User: The target is a bacterial antibiotic biosynthesis monooxygenase family protein.

Target sequence: MITESVILSVKPGLEQESEACFKQDSTLIASIDGYLEHRLQTCIEHPGEYLLTVEWETLHTVGFRKSKQYVEWKEMLHHFYEPFPNVLHDQTIFSNHK

Starting antibody Fv, numbered sequentially along each chain: VH: QVQLVQSGAEVKKPGSSVKVSCKASGYTFTSYAIHWVRQAPGQGLEWMGWIFPDDGENQYNEKFKGRVTITADKSTSTAYMELSSLRSEDTAVYYCARSFRSILYWGQGTTVTVSS VL: DIQMTQSPSSLSASVGDRVTITCKASQNLGSRLAWYQQKPGKAPKSLISSASTLQSGVPSRFSGSGSGTDFTLTISSLQPEDFATYFCQQTLDFPPTFGQGTKVEIK

Structure prediction before any mutation:
């Protein structure tokens, strides 16, 4: 499993619109082969900052950024963010559940 | 009135390059991908690549490996496609298109003729 | 790459005829298919998105149907301005690929 993570810094005043748009277009990410789940979380300390996390089966998620779904996602959401999102990929080494 | 206005027809010799321009108006240029698609005489449509003007990210069709360069100038709302090492089979009408939800909205086309 | 095959390659029809054009994909598209009309010397024009959604300004005599791998464009009563070439495009994945086209000619 690969965790894709990105901090999304929304332009001031666009927070509510960006959240509504993200929810409407959430199915674009979910339609990609190898998708497992995702979540969008607000930063309590820094209003207007969000953490997007997406779980993928494999590192083949690099192919998402070359997909039509990615282009559609950029057209719908990219204009909300400054600076441009910086995406990271991490592999789980340890997890513990209660 | 979304418009994509392309540069005029070109006649080129084999081995040379062509650069086609695509001037956009009537929408926020930086928010939509621009695609390039060509159509040889009597043939179907062939996708060449896209660019997202806001950050300059692009992707090319592998068929054109190293011969195609797609760029955008935000200050003029203009996209460019350059095709190098031209061959006679590159004779075609070249279209730019703005995408929206993966549907293409086309410019008028630019005829490129490659002949000796 | 997803292969798109149209049939027929061409057809002859009269004004008022019902015309049916088919498009077959090499893999399941769901409903991710578009139809375009192209007149000689002109750029393609979008007719239908998502297999069946009519684009703004397109006459209601045009309709699309199908899902998965088999799709149909129907013109219920052919008009003089409908003599053109029609293309399908899969909108599922890159590279975008197109059917070879169906030329509709006057009989």
């Amino acid at each position: 499993m690969i965790t894709e993570s990105v901090i999304l810094s929304v332009k001031p005043g666009l927070e509510q619109e960006s959240e509504a748009c993200f929810k409407q277009d959430s199915t674009l990410i979910a339609s990609i082969d190898g998708y497992l789940e995702h979540r969008l979380q607000t930063c309590i300390e820094h209003p207007g900052e969000y953490l997007l996390t997406v779980e993928w089966e494999t590192l083949h998620t690099v192919g998402f950024r070359k997909s039509k779904q990615y282009v559609e996602w950029k057209e719908m959401l990219h204009h909300f963010y400054e600076p441009f999102p910086n995406v990271l990929h991490d592999q789980t080494i340890f997890s513990n559940h209660k | 009135q979304v418009q994509l206005v392309q540069s005029g027809a070109e006649v080129k010799k084999p081995g040379s390059s062509v650069k086609v321009s695509c001037k956009a108006s009537g929408y926020t240029f930086t928010s939509y991908a621009i695609h390039w698609v060509r159509q040889a005489p009597g043939q179907g449509l062939e996708w060449m690549g896209w660019i997202f003007p806001d950050d300059g990210e692009n992707q090319y069709n592998e068929k054109f490996k190293g011969r195609v360069t797609i760029t955008a100038d935000k200050s003029t709302s203009t996209a460019y496609m350059e095709l190098s090492s031209l061959r006679s089979e590159d004779t075609a009408v070249y279209y730019c298109a703005r995408s929206f939800r993966s549907i293409l909205y086309w410019g008028q086309g630019t005829t490129v003729t490659v002949s000796s | 790459d997803i292969q798109m095959t149209q049939s027929p390659s061409s057809l002859s029809a009269s004004v008022g005829d019902r015309v049916t054009i088919t498009c077959k994909a090499s893999q399941n598209l769901g409903s991710r298919l578009a139809w375009y009309q192209q007149k000689p010397g002109k750029a393609p024009k979008s007719l239908i998105s998502s297999a069946s959604t009519l684009q703004s300004g397109v006459p209601s005599r045009f309709s699309g149907s199908g899902s998965g791998t088999d799709f149909t464009l129907t013109i219920s009563s052919l008009q003089p301005e409908d003599f053109a070439t029609y293309f399908c495009q899969q909108t599922l994945d890159f590279p975008p690929t197109f059917g070879q086209g169906t030329k509709v000619e006057i009989k």

Reply: All structures and outcomes here are computed predictions, and none comes from a binding measurement.

User: Heavy S31, in CDR-H1, only grazes target E75 and H79. What does heavy S31→R do?

Reply: Computed binding goes up, and this variant becomes the baseline. The arginine lies against target H79 and hydrogen-bonds to it. Its length probably closes a gap that serine cannot span.

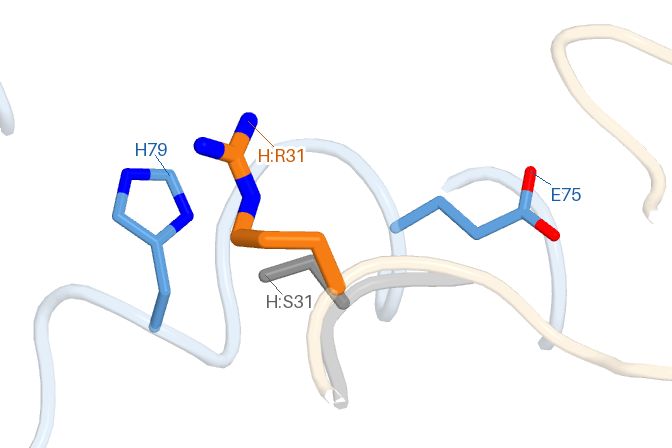
Heavy S31→R, with the old side chain gray, the new one orange, and target E75 and H79 blue. Dashes in these pictures mark polar contacts in a single prediction; the text goes by what most predictions agree on, which may be fewer bonds.

User: What about heavy Y32→G + light T91→N + light L92→I + light F94→S? Heavy Y32 rests on target E75. In CDR-L3, light T91 and L92 skim target K68, while light F94 covers target S67, K68 and V71.

Reply: The combination is expected to hurt badly and is dropped. The antibody has no reliable placement, so new contacts cannot be read. Removing aromatic rings from both chains plausibly costs too much packing, though no mutation can be blamed individually.

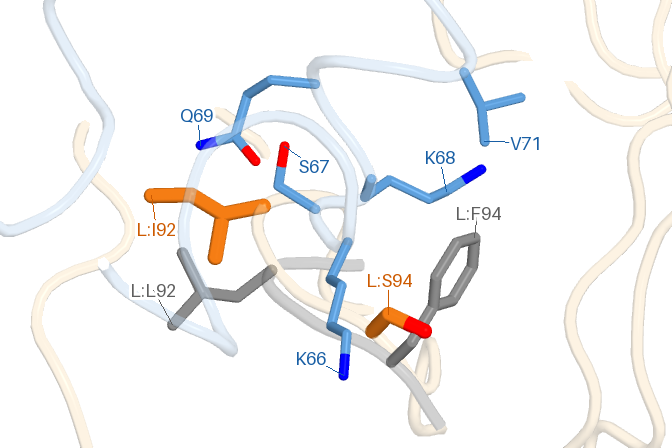
Light F94→S and light L92→I, with target K66, S67, K68, Q69 and V71.

User: Light D93 makes only faint contact with target K68. How does light D93→G fare?

Reply: It is computed to be unfavorable, so aspartate stays. Glycine makes no lasting contact, and although light T91 now meets target K68, light F94 loses its packing on target S67, K68 and V71. Glycine may loosen the loop that positions this neighboring ring.

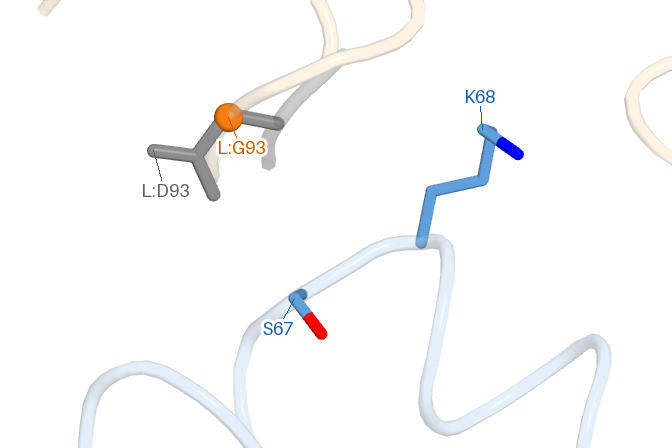
Light D93→G, with target S67 and K68.

User: And heavy R31→Y + heavy S99→K + heavy F100→R + light L92→I? Heavy R31 hydrogen-bonds to target H79, and heavy S99 to target E75. Heavy F100 brushes target E75 and M76, and light L92 brushes target K68 and Q69.

Reply: Computed binding goes down sharply, and the baseline holds. No trustworthy bound arrangement emerges. Positive charge near target E75 might seem attractive, but two hydrogen-bonding side chains are replaced, and lysine may not fit where serine sits.

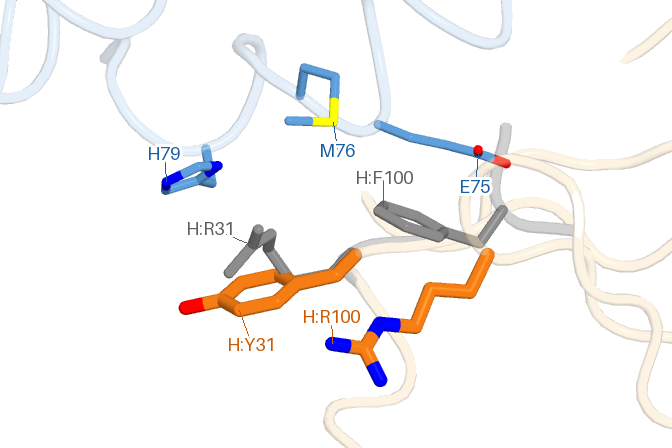
Heavy R31→Y and heavy F100→R laid onto the earlier design's pose, with target E75, M76 and H79.

User: Light F94 lies against target S67, K68 and V71. What happens with light F94→V alone?

Reply: It is expected to hurt, so phenylalanine is kept. Valine contacts target K66 and S67 and forms a backbone hydrogen bond with that lysine, while light P96 meets target K68. However, valine reaches neither target K68 nor V71, which suggests that the ring's breadth matters more than hydrophobicity alone.

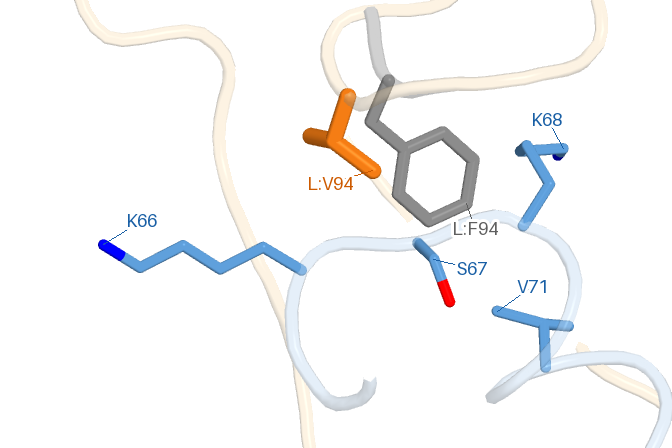
Light F94→V, with target K66, S67, K68 and V71.

User: Consider heavy R31→S + heavy Y32→H + heavy R101→S + light S31→N. The heavy residues contact target H79, E75 and M76, respectively, and light S31 has no steady partner.

Reply: This variant is computed to be unfavorable and is set aside. Heavy S31 and H32 merely graze target E75, and hydrogen bonds disappear from heavy D55 to target H78 and from heavy S102 to target E72. Target K68 gains contacts with the heavy S101 backbone and light T91, apparently too little compensation. Undoing the helpful heavy R31 probably contributes.

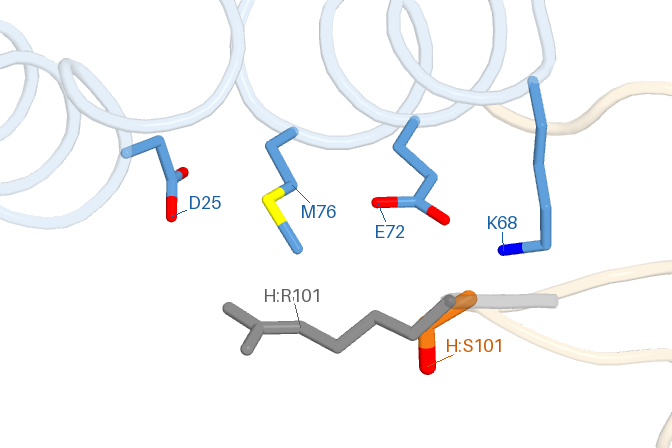
Heavy R101→S, with target D25, K68, E72 and M76.

User: Heavy N54 and light D96 would come from heavy D54→N + light P96→D. At present, heavy D54 in CDR-H2 hydrogen-bonds to target H78 and sits against it and target F84, while light P96 has no stable contact. What is predicted?

Reply: The pair is expected to help and becomes the baseline. Heavy N54 preserves the aspartate's contacts, and light D96 forms a salt bridge with target K68. Heavy S102 also settles against that lysine, while light L92 and F94 gain backbone hydrogen bonds to target K68 and K66. The charge pair plausibly anchors CDR-L3, although neither mutation is examined alone.

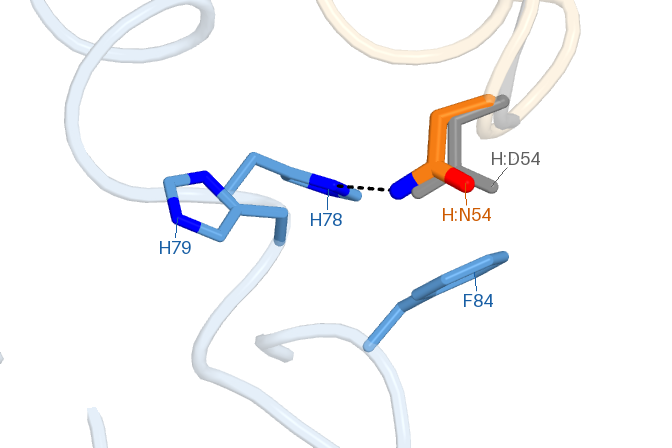
Heavy D54→N, with target H78, H79 and F84.

User: Light L92 now bonds to target K68, backbone to backbone. Does light L92→H change anything?

Reply: Computed binding is about the same, and leucine stays. Histidine makes the same bond, probably because a main-chain contact depends little on the side chain.

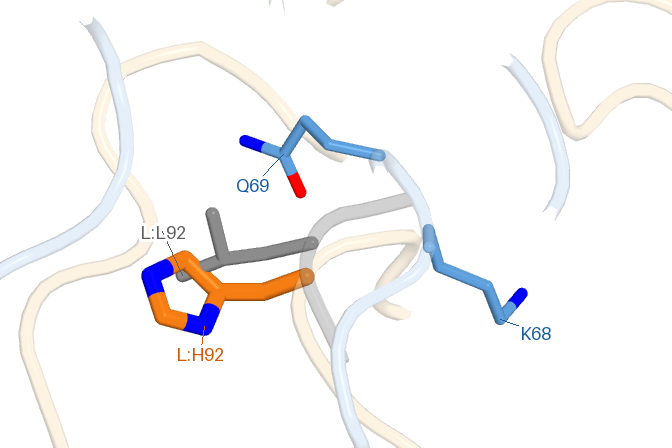
Light L92→H, with target K68 and Q69.

User: How about heavy F52→L + heavy D55→Q + light R32→N + light F94→L? Heavy F52 covers target K74, E75 and H78, and light F94 covers target K66 through K68 and V71. Heavy D55 and light R32 form salt bridges with target K74 and E72, respectively.

Reply: It is computed to be strongly unfavorable and is discarded. The complex is too uncertain to assign contacts. Two rings and two charge pairs vanish together, so the loss could reflect shape, electrostatics or both.

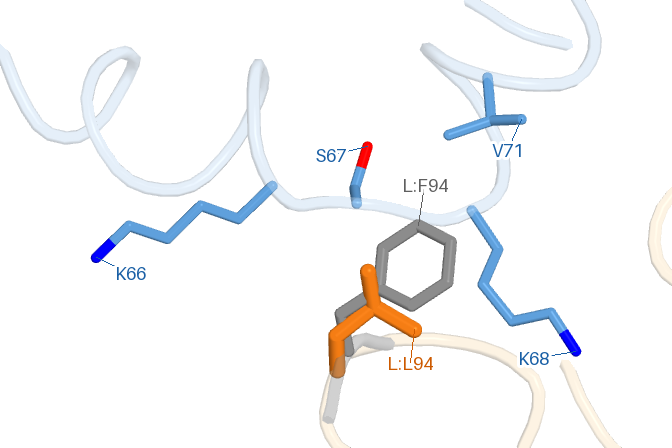
Light F94→L, with target K66, S67, K68 and V71.

User: In this baseline, heavy R101 in CDR-H3 forms a salt bridge with target D25. What does heavy R101→S do by itself?

Reply: It is computed to be roughly neutral, leaving the baseline unchanged. Serine only skims target E72 and E75, so the bridge seems dispensable. A charge pair exposed to water often adds little.

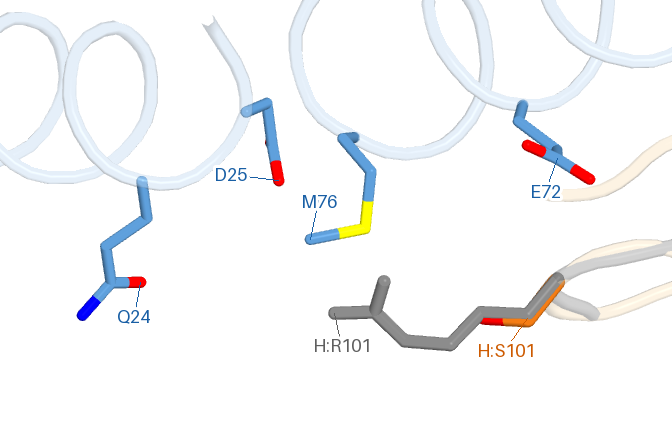
Heavy R101→S, with target Q24, D25, E72 and M76.

User: Heavy W50 rests on target Y70 and V71, while heavy S102 touches target K68 and hydrogen-bonds to target E72. What about heavy W50→D + heavy S102→Y?

Reply: Computed binding goes down steeply, and neither is kept. Heavy D50 finds no steady partner, and heavy Y102 leans on target E72 without the hydrogen bond. Heavy F52 and N54 also lose hold of target H78. Stripping a hydrophobic contact while adding bulk nearby may disturb how the heavy chain sits.

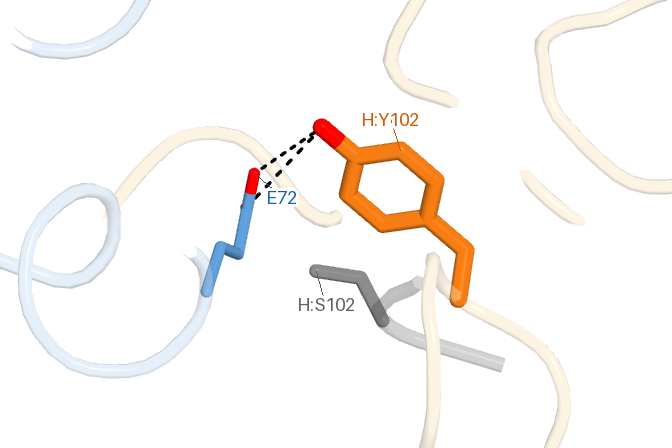
Heavy S102→Y, with target E72 and the old binder laid onto the new pose.

User: What follows from heavy F100→K + heavy R101→S + heavy L104→Y + light L92→R? Heavy F100 grazes target E75, heavy R101 pairs with target D25, heavy L104 has no regular contact, and light L92 bonds to the target K68 backbone.

Reply: The set is computed to be favorable and becomes the baseline. Heavy Y104 hydrogen-bonds to target K68, and the heavy S101 backbone to target E75. Heavy K100 and light R92 keep their predecessors' contacts. Heavy R31 and Q59 gain bonds to the backbones of target E75 and R65, while some packing on target K66 and K68 is lost. The added hydrogen bonds may explain the gain. Since heavy R101→S alone is neutral, it probably needs at least one of the other mutations.

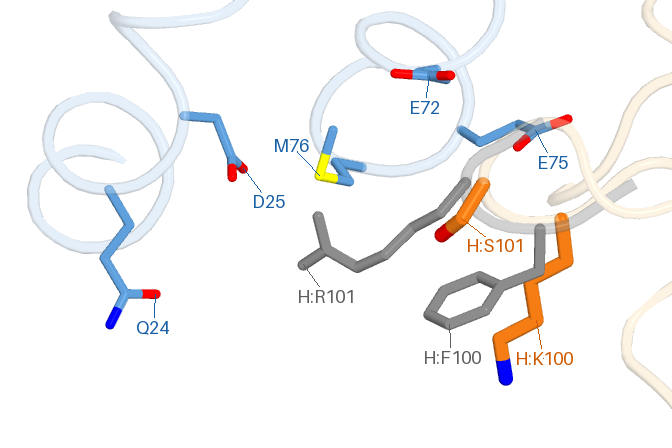
Heavy R101→S and heavy F100→K, with target Q24, D25, E72, E75 and M76.

User: Heavy R31 bonds to target H79 and the target E75 backbone. Light R32, in CDR-L1, lies against target Q69 and pairs with target E72. How does heavy R31→S + light R32→A compare?

Reply: It is expected to hurt greatly, so both arginines remain. Serine just brushes target E75 and H78, alanine has no lasting contact, and heavy Q59 loses its bond to target R65. The short replacements apparently cannot reach the arginines' partners.

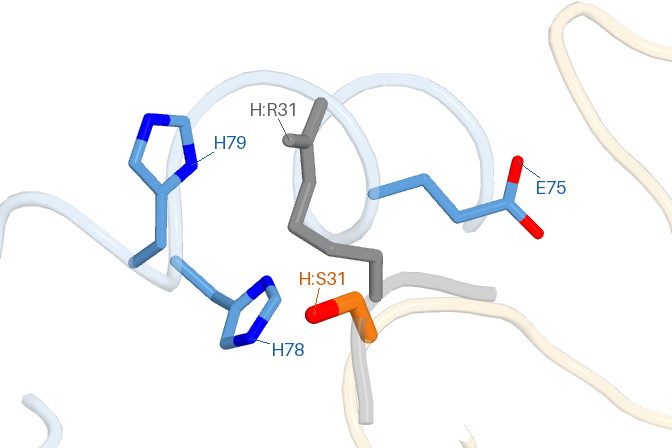
Heavy R31→S, with target E75, H78 and H79.

User: Heavy A33 hydrogen-bonds to target E75 through its backbone. What about heavy A33→G?

Reply: Computed binding hardly moves, and alanine is retained. Glycine loses that bond, and contacts also lapse from heavy W50, S99 and Y104 to target Y70, E75 and K68, respectively. Light F94 regains packing on target K66. These contacts do not explain the even outcome.

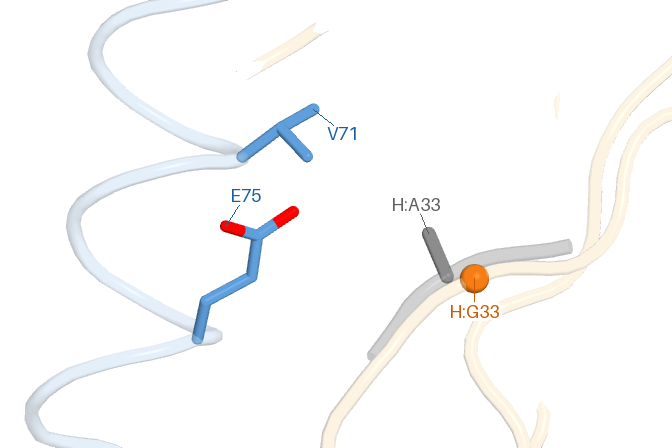
Heavy A33→G, with target V71 and E75.

User: Take heavy R31→S + heavy A33→L + heavy F52→W + heavy Y104→W. Heavy R31, A33 and F52 all contact target E75, with the arginine also holding target H79 and the ring covering target K74 and H78. Heavy Y104 bonds to target K68.

Reply: This variant is computed to be highly unfavorable and is not adopted. The antibody shifts on the target. Heavy L33 meets target V71 and E75, heavy W52 trades target H78 for F84, and heavy S31 touches target H79 without bonding. Heavy W104 has no steady partner, and heavy N54 loses its bond to target H78. Added bulk may force the shift, which fresh contacts with target K66 do not appear to offset.

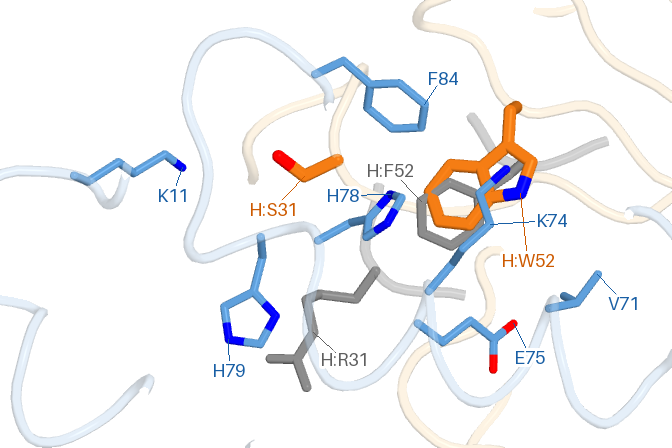
Heavy F52→W and heavy R31→S, with target residues including K74, E75, H78, H79 and F84.

User: Heavy Y32 rests on target E75, and light D93 skims target K66 through K68. What does heavy Y32→N + light D93→Q do?

Reply: It is expected to make little difference, so the baseline stands. Both replacements keep those contacts. Light R92 gains a salt bridge with target D33, while heavy R31 loses its bond to the target E75 backbone, and these changes may cancel.

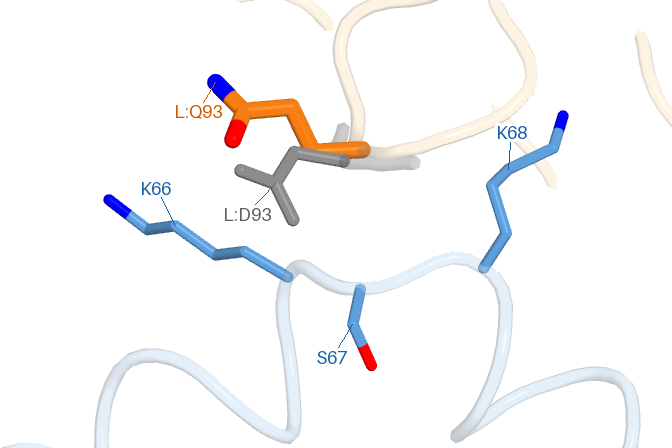
Light D93→Q, with target K66, S67 and K68.

User: Which design is best overall?

Reply: It carries heavy S31→R + heavy D54→N + heavy F100→K + heavy R101→S + heavy L104→Y + light L92→R + light P96→D. Its computed binding is far better than the starting design's, and its interface is predicted with confidence.

Final sequence: VH: QVQLVQSGAEVKKPGSSVKVSCKASGYTFTRYAIHWVRQAPGQGLEWMGWIFPNDGENQYNEKFKGRVTITADKSTSTAYMELSSLRSEDTAVYYCARSKSSIYYWGQGTTVTVSS VL: DIQMTQSPSSLSASVGDRVTITCKASQNLGSRLAWYQQKPGKAPKSLISSASTLQSGVPSRFSGSGSGTDFTLTISSLQPEDFATYFCQQTRDFPDTFGQGTKVEIK

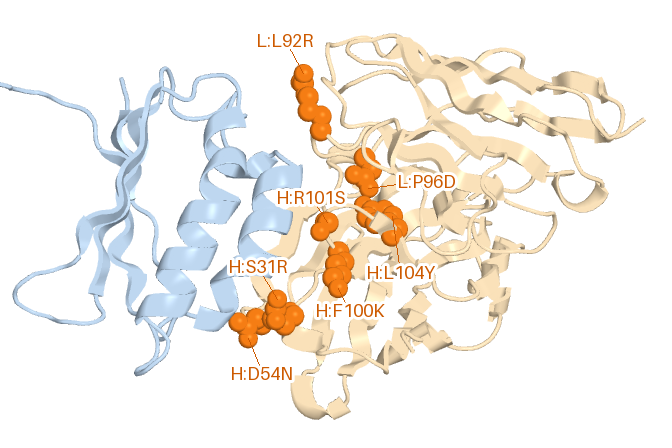
The whole final complex, with the target pale blue, the binder pale orange and side chains that differ from the start as orange spheres.

User: What does this target want from a binder?

Reply: The predictions favor aromatic packing surrounded by matched polar partners along the mostly helical stretch from target R65 to H79. Heavy W50, heavy F52 and light F94 supply rings over target Y70, V71, K74 and H78. Long arginines at heavy 31 and light 32 reach target H79 and E72. Acidic heavy D55 and E57 pair with target K74, while light D96 and heavy Y104 engage target K68. Heavy N54 bonds to target H78, and small serines at heavy 99, 101 and 102 fit beside target E72 and E75. Single mutations support heavy R31 and light F94 most directly, while the rest is inferred from contacts and combined mutations.

Light 92 and heavy 101 appear more tolerant. The predictions disfavor shrinking light F94 or putting glycine at light 93, along with combinations that strip the central rings, shorten both contact arginines or crowd the small residues facing target E72 and E75.